Designing a nanobody against a BrnT family toxin

How does a protein grip a surface that mixes greasy rings with positive charge? This site on a bacterial BrnT family toxin sets phenylalanines and isoleucines, which favor burial, among arginines, which need water or polar partners.

The target sequence: MARARFEWDSKKDEGNPEKHGVSFARAQFAFADPHRVIAEDIQHSSDERRHYCFGWVDGGILTVRFTFRNDVIRIFGAGYWRKGRRIYERENKIHRRASRRPQGYS

The starting nanobody: EVQLLESGGGEVQPGGSLRLSCAASGFTVSSSIMSWYRQAPGKQREWVSTISSSGNTKYAESVKGRFTISRDNAKNTLYLQMSSLRAEDTAVYYCAKLYLGYPFGRLRSSDYWGQGTLVTVKP

Structure prediction before any mutation:
Amino acid sequence: MARARFEWDSKKDEGNPEKHGVSFARAQFAFADPHRVIAEDIQHSSDERRHYCFGWVDGGILTVRFTFRNDVIRIFGAGYWRKGRRIYERENKIHRRASRRPQGYS
Amino acid sequence: EVQLLESGGGEVQPGGSLRLSCAASGFTVSSSIMSWYRQAPGKQREWVSTISSSGNTKYAESVKGRFTISRDNAKNTLYLQMSSLRAEDTAVYYCAKLYLGYPFGRLRSSDYWGQGTLVTVKP
């Protein structure tokens, strides 16, 4: 398998569509949203730094849980969670002078 | 140093075709998420298409079925094949590359952008 910038555990990916309505392959597109928001998960970053990417995917704001090491994004969770949507909307209002919709969403 | 240079724009009749190129240096296109955006006069920049590092593609609804994103790993170049062009496709087209890194100890993301290439579809 070629070394890609994205990786994930195939067993976790296989279950994610049933539980959360999105595959990890689809979740990588949150990183293509130019208005994406990156945040650190301080509560769960004691041993390895864990992060969220909040970005528009397939008609909603997706929360992607990942680690980043040696230029590789490792996805370990993804879902359309209300807290992530609220963070995305809040951060983008500040960046965009209270715009009601982020530019570039589809 | 990351550089992106778009080319291939020009004038075309409605229903015509163009192929845009984005020559990349300072990174490997096949290892990156790469996107095309466009900006029409007086409008905000809008997303057109994305290709992931694994080769998965996604398209804006307005261009689906007419535009194809692709890459040539040997030439380190991203492409946008445009067909069935319409007047509303008139815009400056930009390629973009994701940056993700720790410039000041915290994870930051941004995009590298090219300078753009103009596509004009005659009325």

All structures and outcomes come from a prediction model and its interface score, without experimental confirmation. Numbering runs sequentially along each chain, not by an antibody scheme, and CDR1 to CDR3 are the nanobody's binding loops. Each round makes substitutions in the incumbent, the best nanobody so far.

1. What happens with T50W/S54Q/G105Q, spanning CDR2 and CDR3? Predicted affinity falls sharply. Binder T50 originally rests against target F29 and A32, S54 grazes target Q28, and the G105 backbone hydrogen-bonds to target R49. Tryptophan may be too large here, but the variant has no reliable placement to inspect.

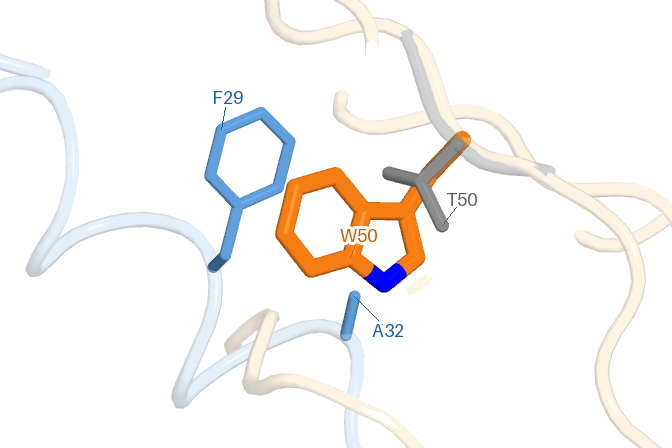
T50W by target F29 and A32, with the variant laid onto the earlier pose (old side chain gray, new orange, target residues blue). In every panel, a dashed line is a polar contact in that particular model; some don't hold up in repeat predictions, and the text doesn't count them.

2. How about I33L/Y99H/F104N, in CDR1 and CDR3? Predicted binding is stronger, and this becomes the incumbent. Binder residue 33 keeps target F6 and trades F31 for A32, while S52 gains a hydrogen bond to target Q28. Neither new CDR3 residue touches the target consistently. Leucine's different branching may fit better, though the three effects cannot be separated.

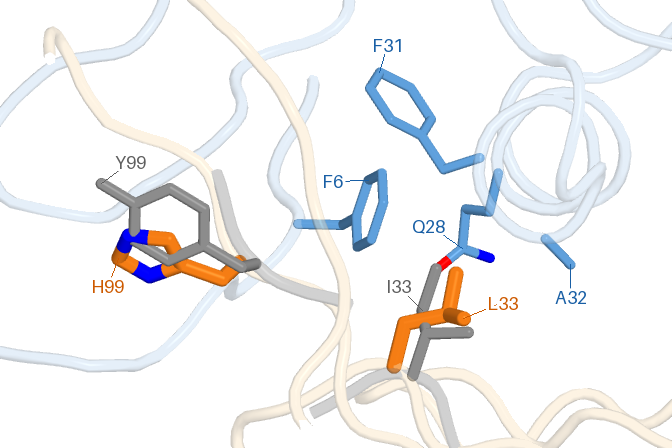
I33L and Y99H, with target F6, Q28, F31 and A32.

3. What does S52T/K58A do in CDR2? It scores above the incumbent and is carried forward. Threonine keeps the hydrogen bond to target Q28 and, with its extra methyl group, adds packing against Q28 and F29. Alanine still touches target F29, giving up lysine's bond to the target S106 backbone but removing a positive charge beside target R26. Closer packing and less repulsion may both contribute.

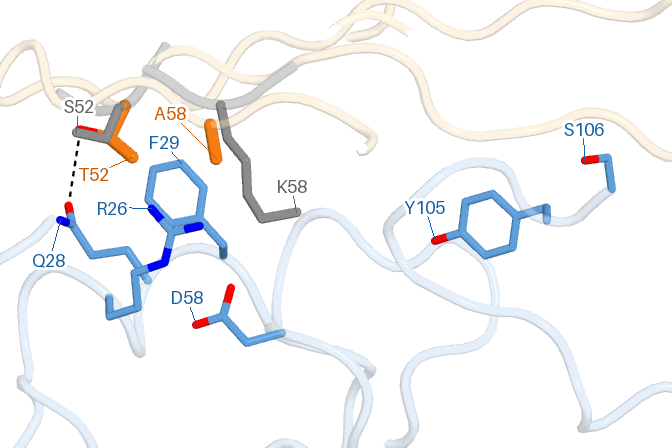
K58A and S52T, with target residues including R26, Q28 and F29.

4. Where does L98D/S110Y, in CDR3, leave us? The score is about level, so the incumbent stays. Binder residue 98 exchanges packing on target F31 for a salt bridge to target R5, residue 110 loses its backbone bond to target R36, and the nanobody shifts. The new charge pair may offset the losses.

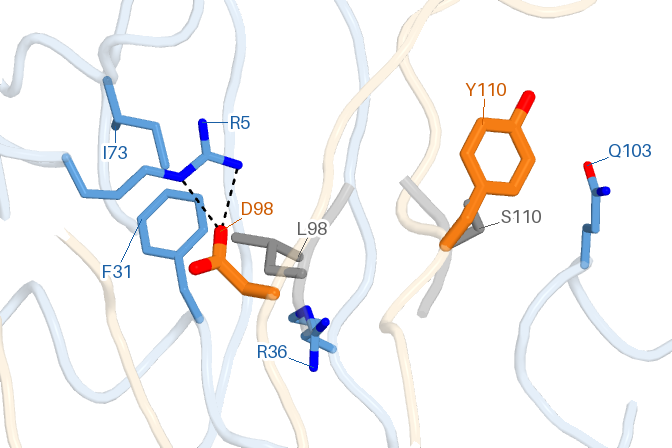
L98D and S110Y, with target R5, F31 and R36.

5. What would you expect from G105Y/L107Y/S109M, all in CDR3? Predicted binding is much weaker. Binder L107 nestles among target I38, H51, F66 and F68, whereas tyrosine reaches only I38 in a shifted pose. The backbone bond to target R49 also goes, although M109 gains contacts. Leaving that largely nonpolar patch is a plausible cost.

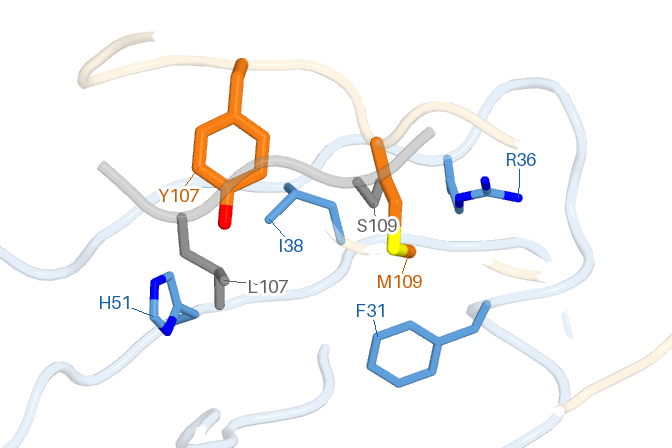
L107Y and S109M by target F31, R36, I38 and H51, with the old binder laid onto the new pose.

6. And S53M/L98Q, in CDR2 and CDR3? This pair is inferior by the score. Methionine spreads over target A4, R5 and F6 but lacks serine's hydrogen bond to the F6 backbone. Glutamine only skims target F31, and three CDR2 residues lose their bonds to target Q28. The added surface apparently does not repay these losses.

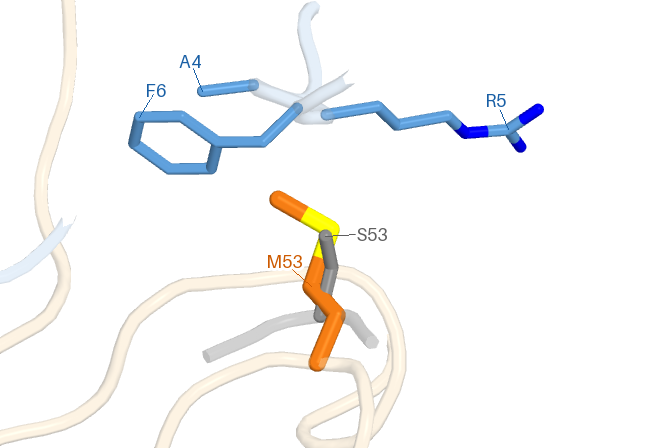
S53M beside target A4, R5 and F6.

7. How does CDR3 take G105W/L107V/S109V? Predicted affinity falls. Tryptophan lies against target R49 without glycine's backbone bond, the shorter V107 no longer reaches target I38, and V109 touches I38 but drops the hydrogen bond to target R36. Any of these changes could contribute.

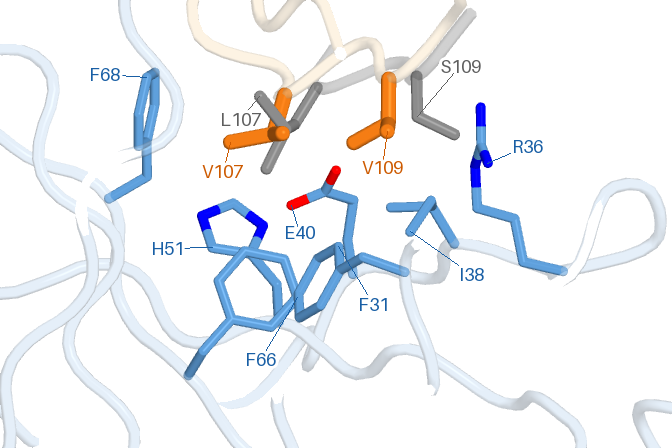
L107V and S109V, with target R36, I38, H51, F66 and F68.

8. What follows from T52S/A58L in CDR2? It is predicted to weaken binding. Serine still touches target Q28 and F29, but its hydrogen bond to Q28 is absent, as are the bonds from binder S53 and S54. Leucine finds only target F29, as alanine does. The pair seems to unsettle the loop without gaining a partner.

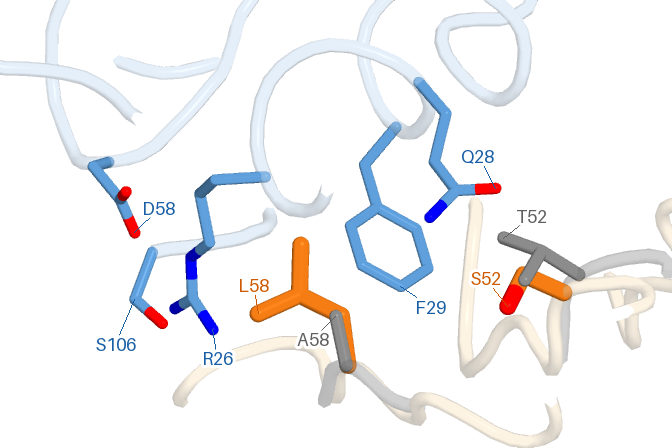
T52S and A58L near target R26, Q28 and F29.

9. How does T52S/L98Y/S109G fare across CDR2 and CDR3? It scores far below the incumbent. Serine loses target F29, and glycine loses the hydrogen bond to target R36. Tyrosine keeps target F31 and adds A4 and R36, a reminder that touching more residues need not mean fitting better.

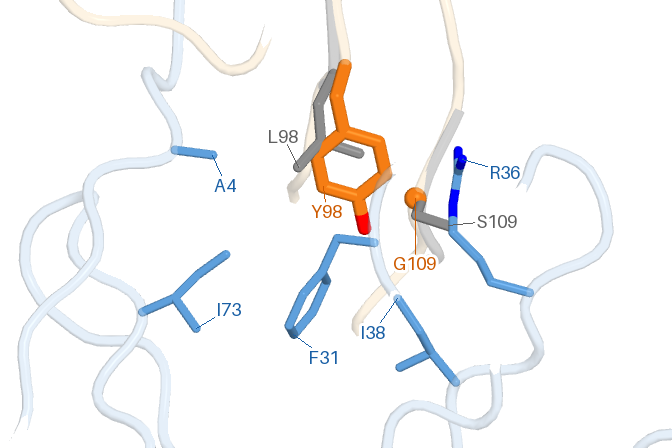
L98Y and S109G, with target A4, F31, R36 and I38.

10. What about S32Y/L33D/T52M, in CDR1 and CDR2? Predicted affinity drops steeply, and no trustworthy complex emerges. In the incumbent, S32 has no lasting contact, L33 sits against target F6, F31 and A32, and T52 bonds to target Q28. Burying aspartate among nonpolar groups is probably costly, and methionine cannot replace threonine's hydroxyl.

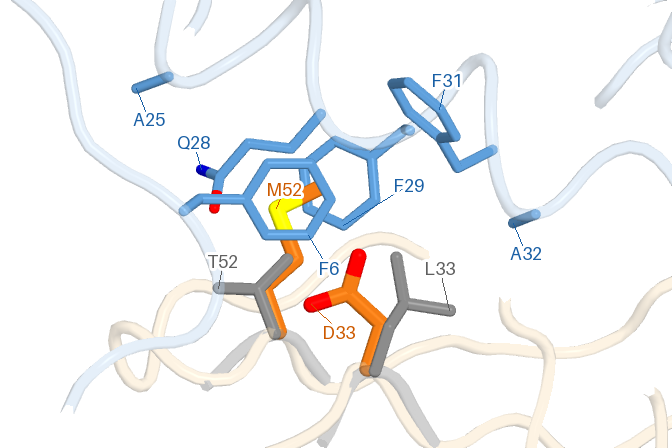
L33D and T52M by target F6, Q28, F29, F31 and A32, with the variant laid onto the earlier pose.

11. Which way does S54Y/T57L in CDR2 move the score? It hardly moves, and the incumbent remains. Tyrosine trades a hydrogen bond to target Q28 for contact with target F6 and W8, perhaps an even exchange. Binder residue 57 stays at the fringe of the interface with either side chain.

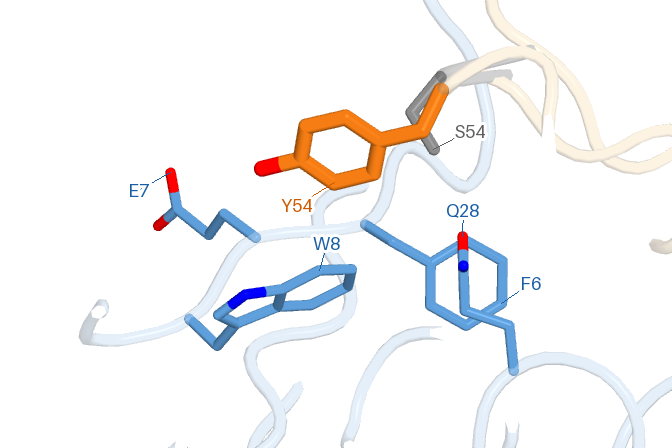
S54Y with target F6, E7, W8 and Q28.

12. What comes of T50Y/S110W, in CDR2 and CDR3? Predicted binding is far weaker. Tyrosine adds a hydrogen bond to the target F29 backbone, but binder T52 and S53 lose theirs, and residue 110 loses its backbone bond to target R36. As in round 1, a large ring at 50 may crowd CDR2 against the target helix.

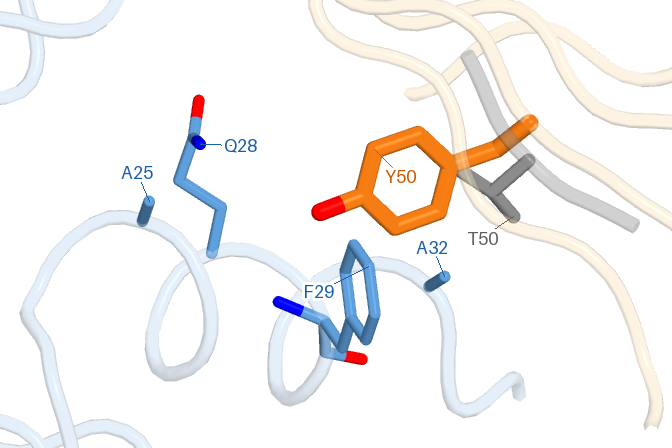
T50Y beside target A25, Q28, F29 and A32.

13. Where would you place T57F/L98A, in the same two loops? It scores below the incumbent. Phenylalanine, like threonine, merely brushes target R26 and F29, while alanine gives up most of leucine's contact with target F31. Binder L100 now touches F31, but apparently does not compensate.

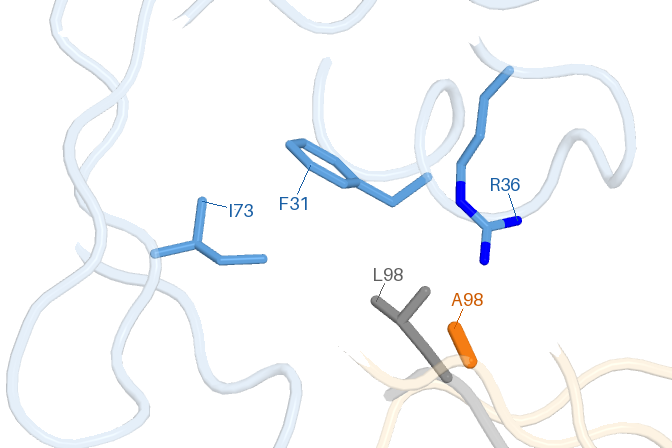
L98A with target F31, R36 and I73.

14. And A58L/L98Y/S109G, again in CDR2 and CDR3? The design is far inferior by the score. Leucine keeps target F29, and tyrosine touches target F31 and R36, but binder residues 109 and 110 both lose their bonds to R36. Round 9 shares L98Y/S109G and a similar fall, which casts suspicion on that pair.

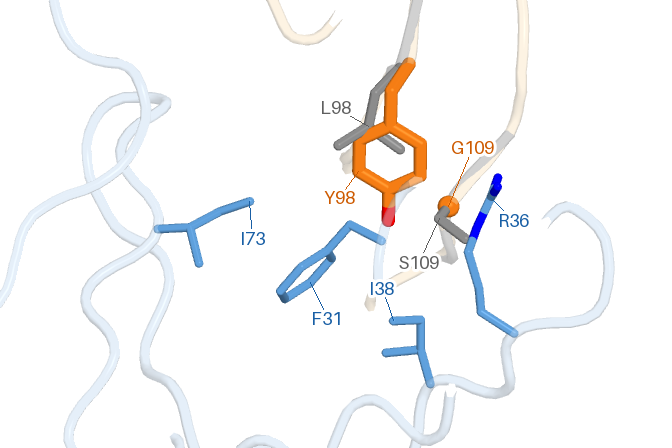
L98Y and S109G among target F31, R36, I38 and I73.

15. What does N56Y/L98Q/D111Y bring to these loops? Predicted affinity falls a long way. Binder residue 56 loses its hydrogen bond to target Q28, glutamine still touches target F31, and residue 111 swaps its salt bridge with target R36 for hydrogen bonds and packing. The pose shifts, and the new contacts may be poor replacements for the charge pair.

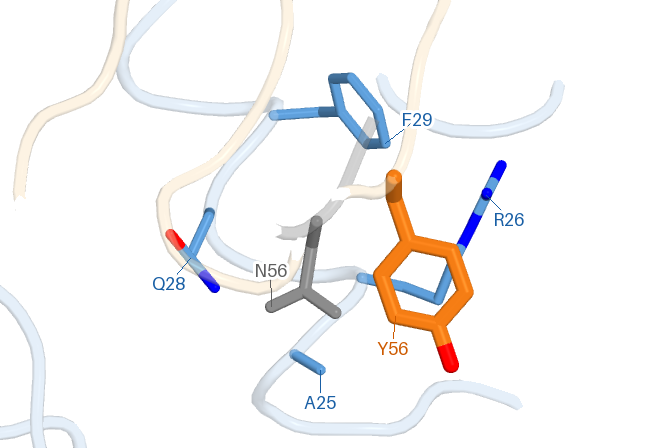
N56Y beside target A25, R26, Q28 and F29.

16. How does N56I/L100F/L107T, one CDR2 and two CDR3 substitutions, compare? It is predicted to weaken binding greatly. Isoleucine cannot keep the bond to target Q28. Phenylalanine extends onto target I38 and F66, while threonine retains only target H51, now with a hydrogen bond. A larger neighbor seemingly cannot stand in for binder L107.

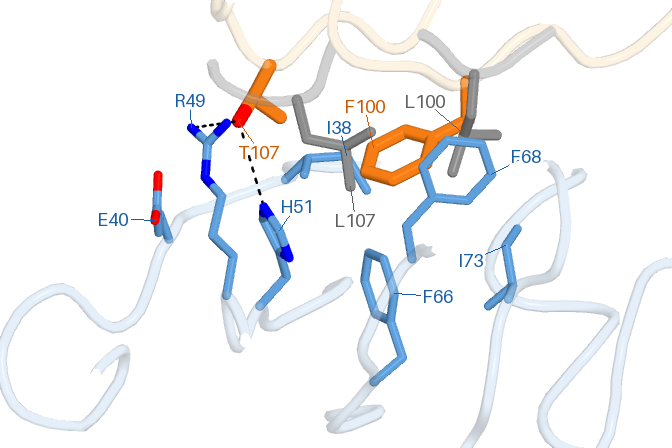
L100F and L107T, with target I38, H51, F66, F68 and I73.

17. What is your guess for S32W/S35L/T52M, in CDR1 and CDR2? It scores far below the incumbent. Tryptophan reaches target R5 and I73, and leucine meets target A32, but methionine loses the bond to target Q28. Binder S53 and S54 lose their bonds too as the pose changes, suggesting that the added bulk displaces CDR2.

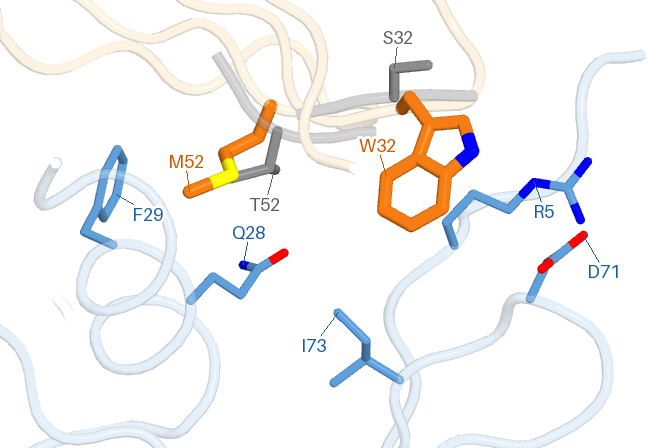
T52M and S32W, with target R5, Q28, F29 and I73.

18. What happens with S31D/S54E/S109G, one substitution in each loop? Predicted binding is essentially unchanged, and the incumbent stands. Aspartate settles against target R3, while binder residues 54 and 109 lose their bonds to target Q28 and R36, respectively. The contacts do not explain the even result. Still, S109G is tolerated here, which points toward L98Y in rounds 9 and 14.

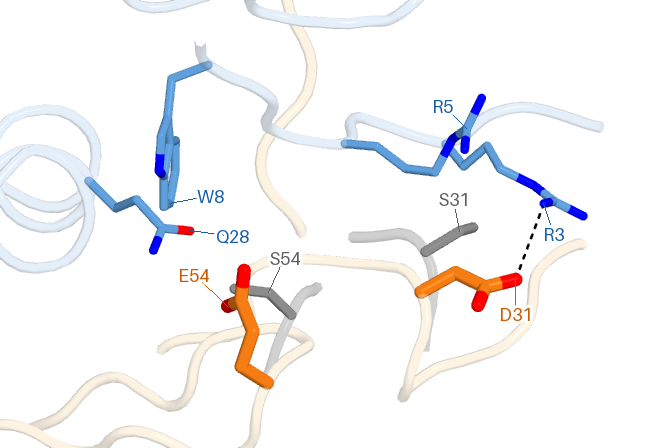
S31D and S54E, with target R3, R5, W8 and Q28.

19. How does G105Y/S109V play out in CDR3? It scores about the same as the incumbent and is not adopted. Tyrosine preserves the backbone bond to target R49, and valine trades the bond to target R36 for contact with I38. Since G105Y appears in round 5 and S109V in round 7, the substitutions at binder 107 become likelier causes of those losses.

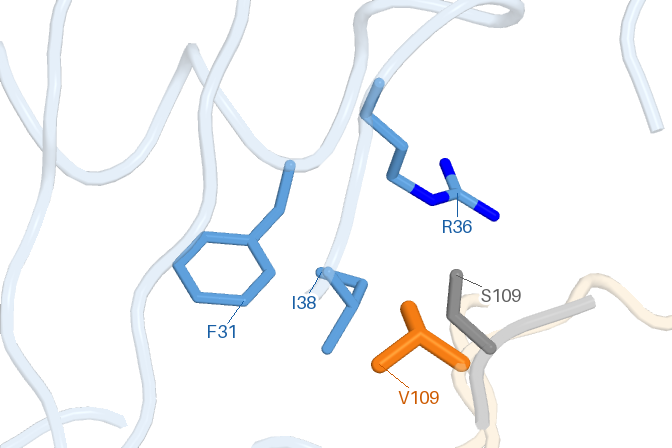
S109V with target F31, R36 and I38.

The best design is the incumbent from round 3, which carries I33L/S52T/K58A/Y99H/F104N and has far stronger predicted binding than the start.

Its sequence: EVQLLESGGGEVQPGGSLRLSCAASGFTVSSSLMSWYRQAPGKQREWVSTITSSGNTAYAESVKGRFTISRDNAKNTLYLQMSSLRAEDTAVYYCAKLHLGYPNGRLRSSDYWGQGTLVTVKP

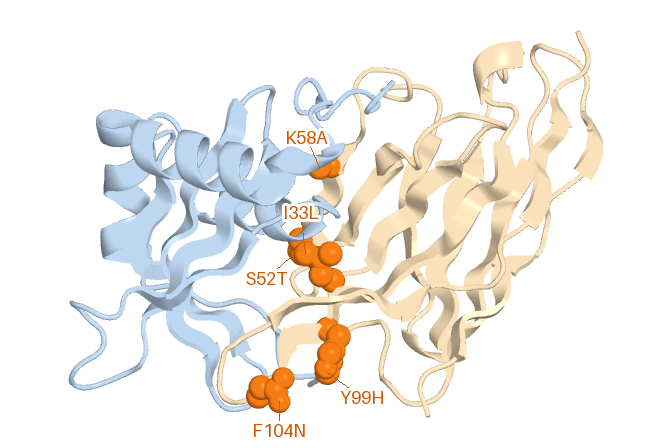
The whole final complex, with the target pale blue, the binder pale orange and the side chains that differ from the start as orange spheres.

So what does this target want from a binder? The predictions favor medium-sized nonpolar side chains on its hydrophobic patches: binder L33 against target F6, F31 and A32, L98 against target F31, L100 against target F68 and I73, and L107 among target I38, H51, F66 and F68. Along the target helix bearing Q28 and F29, they favor compact CDR2 residues: threonine at 50 and 52, asparagine at 56, and alanine at 58, near target R26. Binder S53 and Y37 bond to the target backbone, and binder D111 supplies a negative charge for target R36.

Because the substitutions come in groups, advice on any single position is an inference. Binder positions 31, 54, 57, 105 and 109 accept some change at little predicted cost. The predictions disfavor designs with large rings at 50, methionine at 52 or 53, aspartate at 33, or tyrosine, valine or threonine at 107. At 98, designs with alanine, glutamine or tyrosine all score lower, and only the one with aspartate, paired with target R5, holds level.